Client: What is the starting design, and how does it sit?

Consultant: It is a nanobody against the phosphocarrier protein HPr from an unclassified Streptomyces. Structures and outcomes alike come from computation, not experiment.

Client: The target sequence is: MPERHATVLCSQGLHARPAAAFARAAAETSHRITVRRTDGNPVSGSSTLMLMSLGLKEGEQVVLASDDETAGPALDHLAALLATELDGQ

The starting nanobody is: EVQLVESGGGLVQPGGSLRLSCAASDYTFSSRDMGWYRQAPGKGREFVAAITPGGITYYADSVKGRFTISRDNSKNTVYLQMNSLRAEDTAVYYCAADGLGGNFELYWGQGTQVTVSS

Predicted starting complex, target first:
């Protein structure tokens, strides 16, 4: 199962607006995307509410994963999005 | 469109308890992740607790063991039982629901004030 490690660089963390932007991008990949803290349980990457439940702050690391072996490029894209403000578009 | 109405807030002494309710107007309530968030003056909105349609619960570390989220799908209502309240729990508490298909913004209630003061 492909995975990517990423750092949240949103200055306010993965708050409501950046979480919604990420959830939309994850849903648009057509892959099942999960997100977890390095020591936590995965949540759906397409659920704004569950992304916010992770409590991710600026500088914290996450693991992006999919059960689809072809999801590598999608995971790379989503990881790059976390390096932006997301809510600034 | 989802409308969320919170109730049950109030003034309580440290160590006290309150139970918040959030009634939803939406037939899709039983299929939604639901949550509670809070906002203290001058701060951003902070995650408190969430519950899946299947009843799996998540809590912020600051409330774990003191707060309990639950849902009653027959009443389209989510609850937050708050025990052992502290001054730090003072905030406006908001109910939240995931958006409808294709909409990734959350639906928010109006909020209910919880004040913990001696």
């Amino acid at each position: 199962m492909p995975e990517r490690h990423a750092t949240v660089l949103c200055s306010q963390g993965l708050h409501a607006r950046p979480a919604a932007a990420f959830a939309r991008a994850a849903a648009e990949t057509s892959h099942r995307i999960t997100v977890r803290r390095t020591d936590g349980n995965p949540v759906s990457g397409s659920s704004t509410l569950m992304l916010m439940s992770l409590g991710l702050k600026e500088g914290e690391q996450v693991v992006l994963a999919s059960d689809d072996e072809t999801a590598g490029p999608a995971l790379d894209h989503l990881a790059a999005l976390l390096a932006t403000e997301l809510d600034g578009q | 469109e989802v409308q969320l109405v919170e109730s049950g807030g109030g003034l309580v002494q440290p160590g006290g308890s309150l139970r918040l309710s959030c009634a939803a107007s939406d037939y899709t309530f039983s299929s939604r992740d639901m949550g509670w968030y809070r906002q203290a003056p001058g701060k951003g909105r902070e995650f408190v607790a969430a519950i899946t349609p299947g009843g799996i619960t998540y809590y912020a570390d600051s409330v774990k063991g003191r707060f309990t989220i639950s849902r009653d799908n027959s009443k389209n209502t989510v609850y937050l039982q708050m025990n052992s309240l502290r001054a730090e729990d003072t905030a406006v508490y908001y109910c939240a629901a995931d958006g409808l298909g294709g909409n990734f913004e959350l639906y928010w209630g109006q909020g209910t004030q919880v004040t913990v003061s001696s």

Consultant: Numbering runs sequentially along each chain, not by an antibody scheme. The binder's CDR1, CDR2, CDR3 and framework gather around the target's helical stretch from Thr48 to Ser53. Phe104 of CDR3 also lies against the target helix carrying Ala20, Ala23, Arg24 and Ala27.

Client: The first step combines Gly35Gln and Tyr58Arg. Gly35 in CDR1 grazes target Leu49, while Tyr58 in CDR2 rests on target Val43 and Met50. What happens?

Consultant: Predicted binding is greatly reduced. No reliable pose emerges, so neither swap can be singled out.

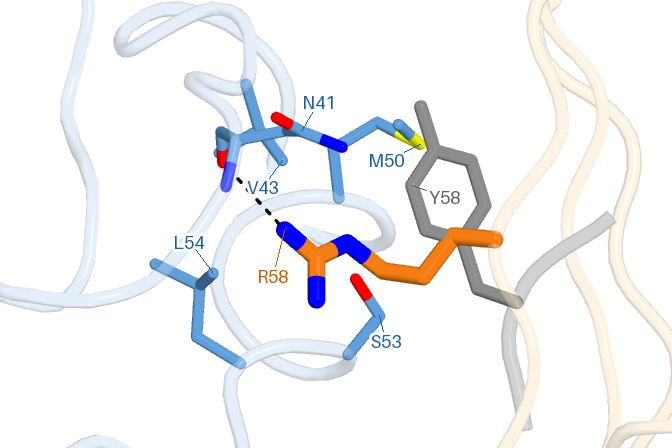
Tyr58Arg near target Val43, Met50 and Ser53, with the old side chain gray, the new one orange and target residues blue. Throughout, dashed lines are the polar contacts of just the one model drawn; the description keeps to bonds found in a majority of the models.

Client: What about Tyr58Val with Leu106Glu? Leu106 in CDR3 covers target Thr48, Leu49 and Met52.

Consultant: The pair underperforms in silico, and its placement is uncertain. A charge on that greasy patch may be costly, as may shortening residue 58.

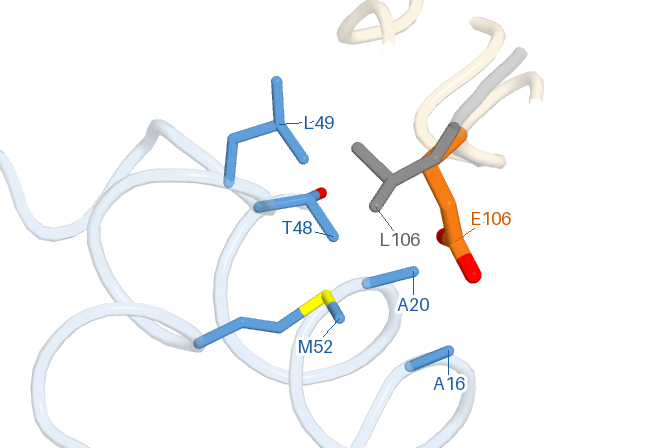
Leu106Glu near target Thr48, Leu49 and Met52.

Client: And Ala97Ser, where CDR3 just brushes target Leu49?

Consultant: Predicted binding is essentially unchanged. Serine stays equally peripheral.

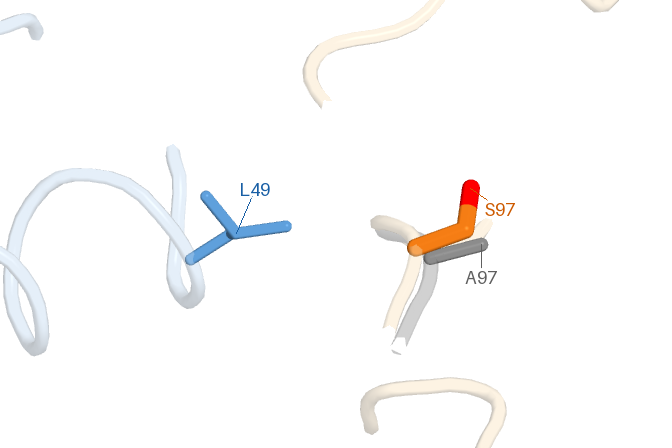
Ala97Ser near target Leu49.

Client: Next come Asp33Trp and Phe104Val. Asp33 in CDR1 hydrogen-bonds to target Ser47 and touches Leu49 and Met50. Phe104, besides covering its helix, makes a backbone hydrogen bond to target Thr48.

Consultant: This is predicted to impair binding severely, leaving no trustworthy pose. Tryptophan may crowd the interface, or valine may cover too little helix.

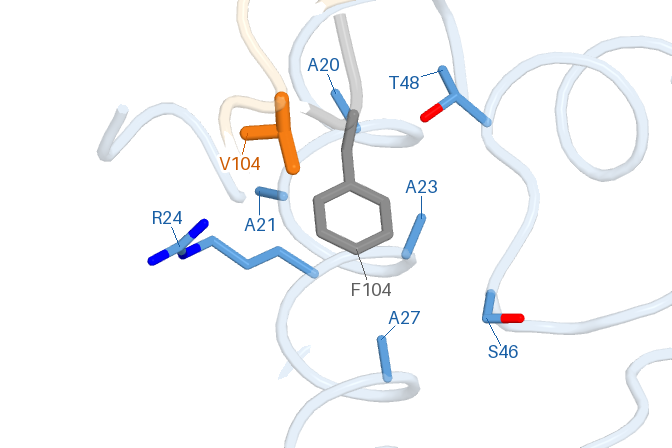
Phe104Val near target Ala20, Ala23, Arg24 and Ala27.

Client: How about Gly102Asp? That CDR3 glycine hydrogen-bonds through its backbone to target Arg24.

Consultant: It performs about the same in silico. The bond goes and aspartate only skims the arginine, suggesting the bond is dispensable.

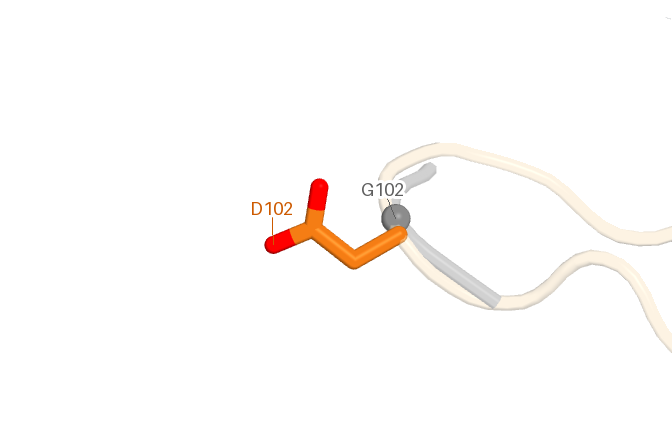
Gly102Asp, with no target residue close enough to be drawn.

Client: Take Thr52Ser with Asp98Gln. Thr52 in CDR2 grazes target Met50. Asp98 in CDR3 hydrogen-bonds to target Ser47 and the backbone of Leu49, which it also leans on.

Consultant: Predicted binding hardly moves. Serine still grazes Met50, while glutamine lies along target Ser47 to Leu49 and bonds to the Thr48 and Leu49 backbone. A neutral amide apparently serves here too.

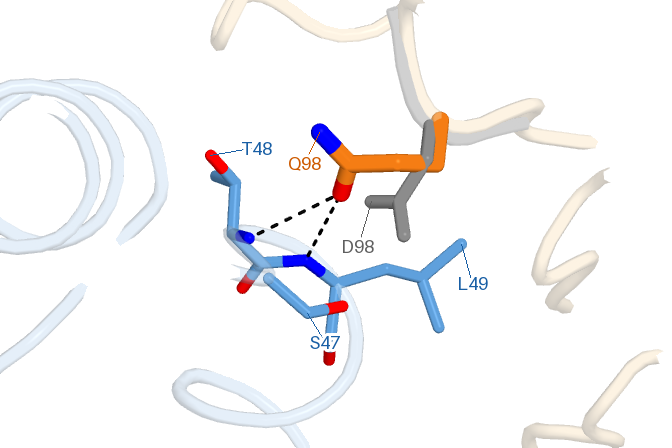
Asp98Gln near target Ser47, Thr48 and Leu49.

Client: What if Asp33Arg reverses the charge that meets target Ser47?

Consultant: Expected affinity stays level. Arginine touches target Ser47 and Met50 without the hydrogen bond, and binder Leu106 loses target Met52. The negative charge seems inessential.

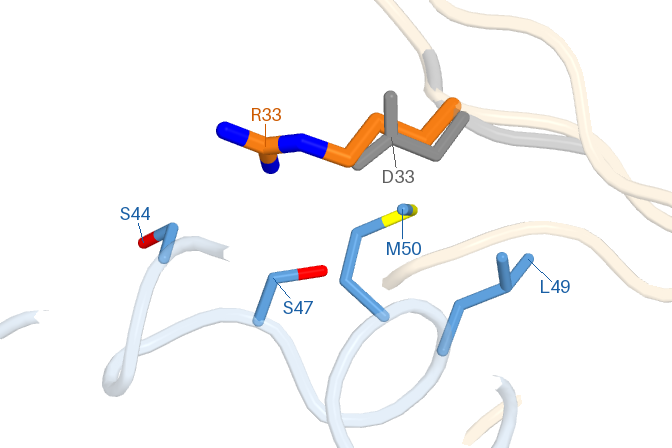
Asp33Arg near target Ser47, Leu49 and Met50.

Client: And Asn103Val with Glu105Asp in CDR3? Asn103 has no lasting contact, and Glu105 skims target Ala20.

Consultant: Predicted binding is much the same. Both replacements stay on the margins, where side chains probably matter little.

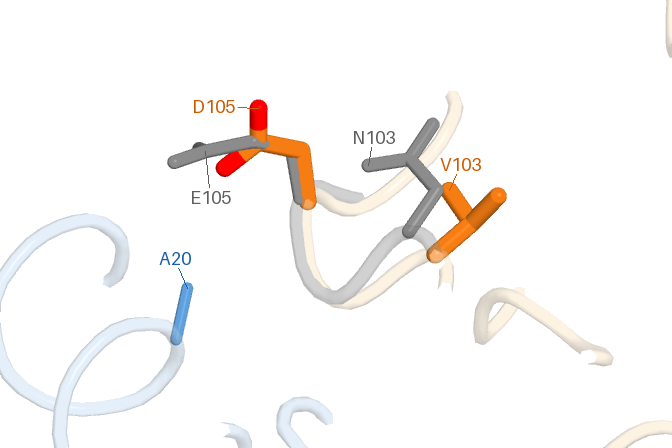
Asn103Val and Glu105Asp near target Ala20.

Client: What does Tyr58Arg do alone, replacing the ring on target Val43 and Met50?

Consultant: It outperforms the start in silico and becomes the current lead. Arginine keeps Val43 and adds a hydrogen bond to target Ser53, plausibly because its long stem can lie on nonpolar surface while its tip reaches the hydroxyl. This implicates Gln35 in the first step, perhaps through crowding.

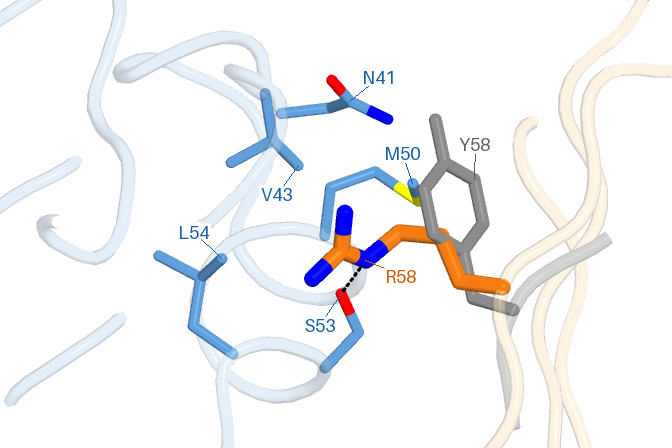
Tyr58Arg near target Val43, Met50 and Ser53.

Client: On that lead, consider Gly35Ala with Asp98Asn. Gly35 hardly reaches target Leu49; Asp98 bonds to target Ser47 and the Thr48 and Leu49 backbone.

Consultant: Predicted binding is improved, and both are carried forward. Alanine's methyl settles against Leu49, likely filling a small gap. Asparagine gives up Ser47 but keeps the backbone bonds, and may be easier to bury than a charge. Their shares cannot be separated.

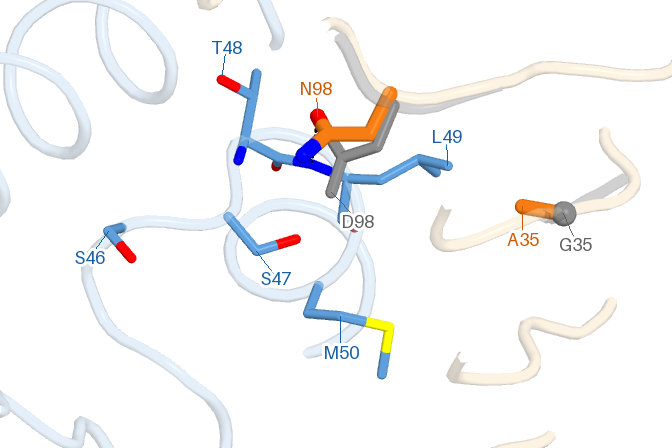
Gly35Ala and Asp98Asn near target Ser47, Thr48 and Leu49.

Client: What about Phe104Leu, in place of the ring spanning target Ala20 to Ala27?

Consultant: It is expected to reduce affinity sharply. Leucine retains target Ala23, Arg24 and the backbone bond to Thr48, but loses Ala20 and Ala27. Hydrophobicity alone seems insufficient; the small alanines probably leave a surface that suits a broad ring.

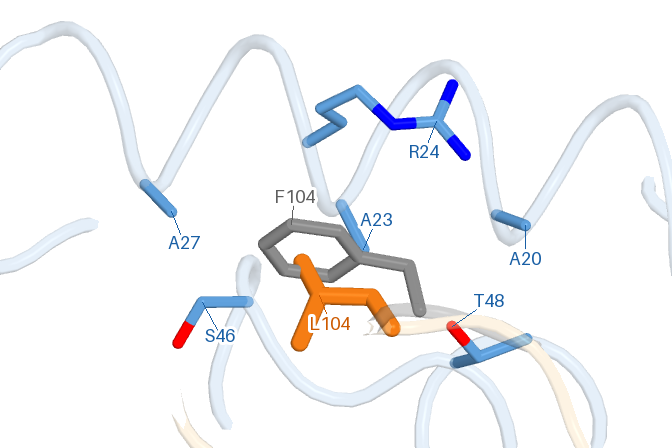
Phe104Leu near target Ala20, Ala23, Arg24 and Ala27.

Client: Then Asp33Asn with Arg58Tyr? In the current lead, Asp33 bonds to target Ser47, and Arg58 bonds to target Ser53 while touching Val43 and Met50.

Consultant: The pair underperforms badly in silico. Asparagine preserves aspartate's contacts; tyrosine trades the Ser53 bond for one to the target's Pro42 backbone. That fits the earlier preference for arginine, though Asn33 may contribute.

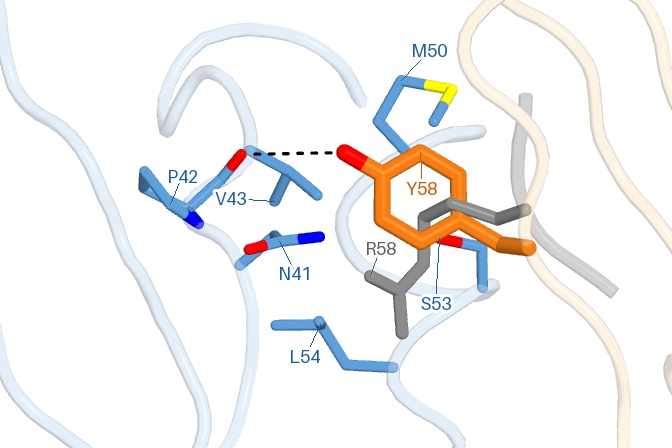
Arg58Tyr near target Pro42, Val43, Met50 and Ser53.

Client: How do Thr52Tyr and Phe104Asp fare? Thr52 now rests on target Met50, and Phe104 still covers its helix.

Consultant: Predicted binding is heavily reduced. Aspartate only brushes target Ala20 and Thr48. Tyrosine keeps Met50 and bonds to the target's Ser44 backbone. Binder Tyr37 and Ala96 gain contact with target Leu49, while Arg58 loses Met50. The missing ring is the likeliest cause, though it is not isolated here.

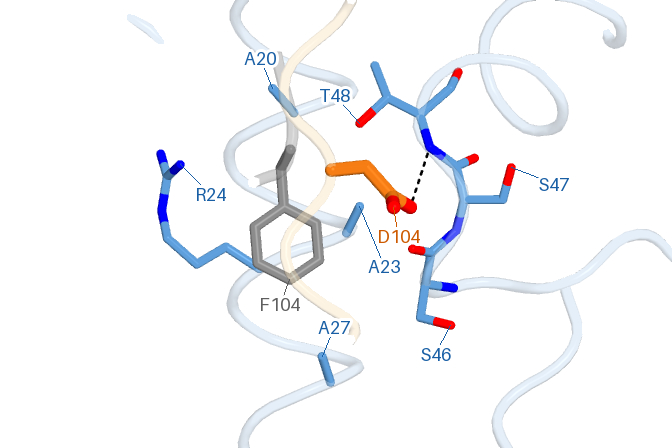
Phe104Asp near target Ala20, Ala23, Arg24 and Thr48.

Client: And Ala50Leu with Ala96Ser? Ala50 in CDR2 sits on target Met50, and Ala96 in CDR3 grazes target Leu49.

Consultant: They are predicted to impair binding. Serine stays marginal. Leucine reaches both Leu49 and Met50, but binder Asp33 and Arg58 lose Met50, so its bulk may displace its neighbors.

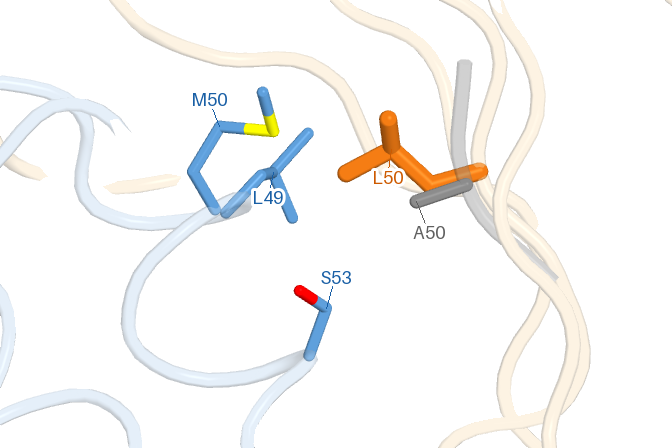
Ala50Leu near target Leu49, Met50 and Ser53.

Client: What of Phe104Glu, putting an acid where the ring meets target Arg24 and the alanines?

Consultant: Predicted binding is drastically reduced. Glutamate merely skims target Ala20 and forms no salt bridge with Arg24. This patch appears to need nonpolar coverage more than an opposite charge.

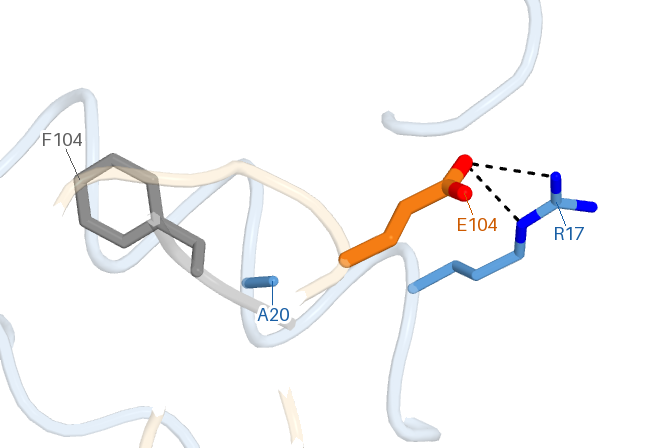
Phe104Glu near target Arg17 and Ala20, with the old binder laid onto the new pose.

Client: And Pro53Ser with Leu106Val? Pro53 in CDR2 has no lasting contact, while Leu106 covers target Thr48, Leu49 and Met52.

Consultant: This is expected to enhance affinity, so both are kept. The new serine makes no steady contact either. Valine holds Thr48 and Leu49, and framework Trp108 takes over Met52. The shorter side chain may make room for tryptophan, though serine could also relax CDR2.

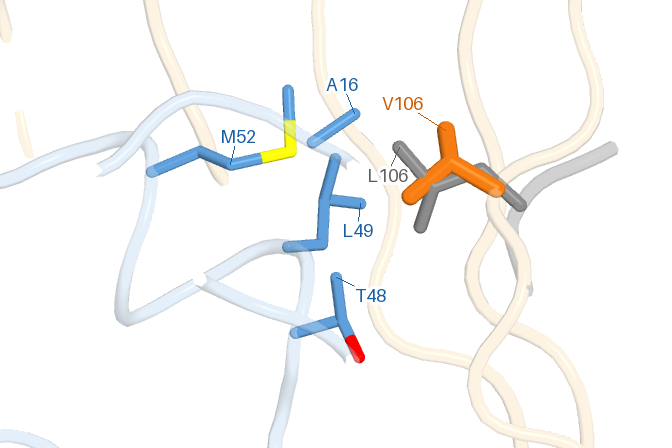
Leu106Val near target Thr48, Leu49 and Met52.

Client: Which design is best overall?

Consultant: That one, carrying Gly35Ala, Pro53Ser, Tyr58Arg, Asp98Asn and Leu106Val. It far outperforms the start in silico, and its interface is modelled with confidence.

Its sequence is: EVQLVESGGGLVQPGGSLRLSCAASDYTFSSRDMAWYRQAPGKGREFVAAITSGGITRYADSVKGRFTISRDNSKNTVYLQMNSLRAEDTAVYYCAANGLGGNFEVYWGQGTQVTVSS

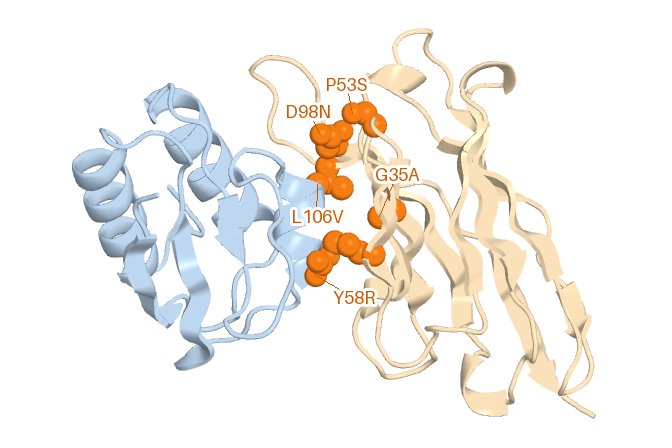
The final complex, with the target pale blue, the binder pale orange and side chains that differ from the start as orange spheres.

Client: So what does this target want from a binder?

Consultant: The predictions favor phenylalanine at binder position 104, across the target's Ala20 to Ala27 helix, and arginine at 58, spanning target Val43, Met50 and Ser53. Around target Leu49 and Met50 they favor compact nonpolar residues, namely Ala35, Ala50 and Val106, with Trp108 on target Met52. Position 98 suits a polar side chain, neutral amides included, and Asp33 can stay against target Ser47, though arginine is tolerated. Binder positions 97, 102, 103 and 105 seem to matter little.

They argue most clearly against smaller or acidic residues at 104. Extra bulk at 35 or 50 and an acid at 106 also look unfavorable, though that evidence comes only from paired swaps.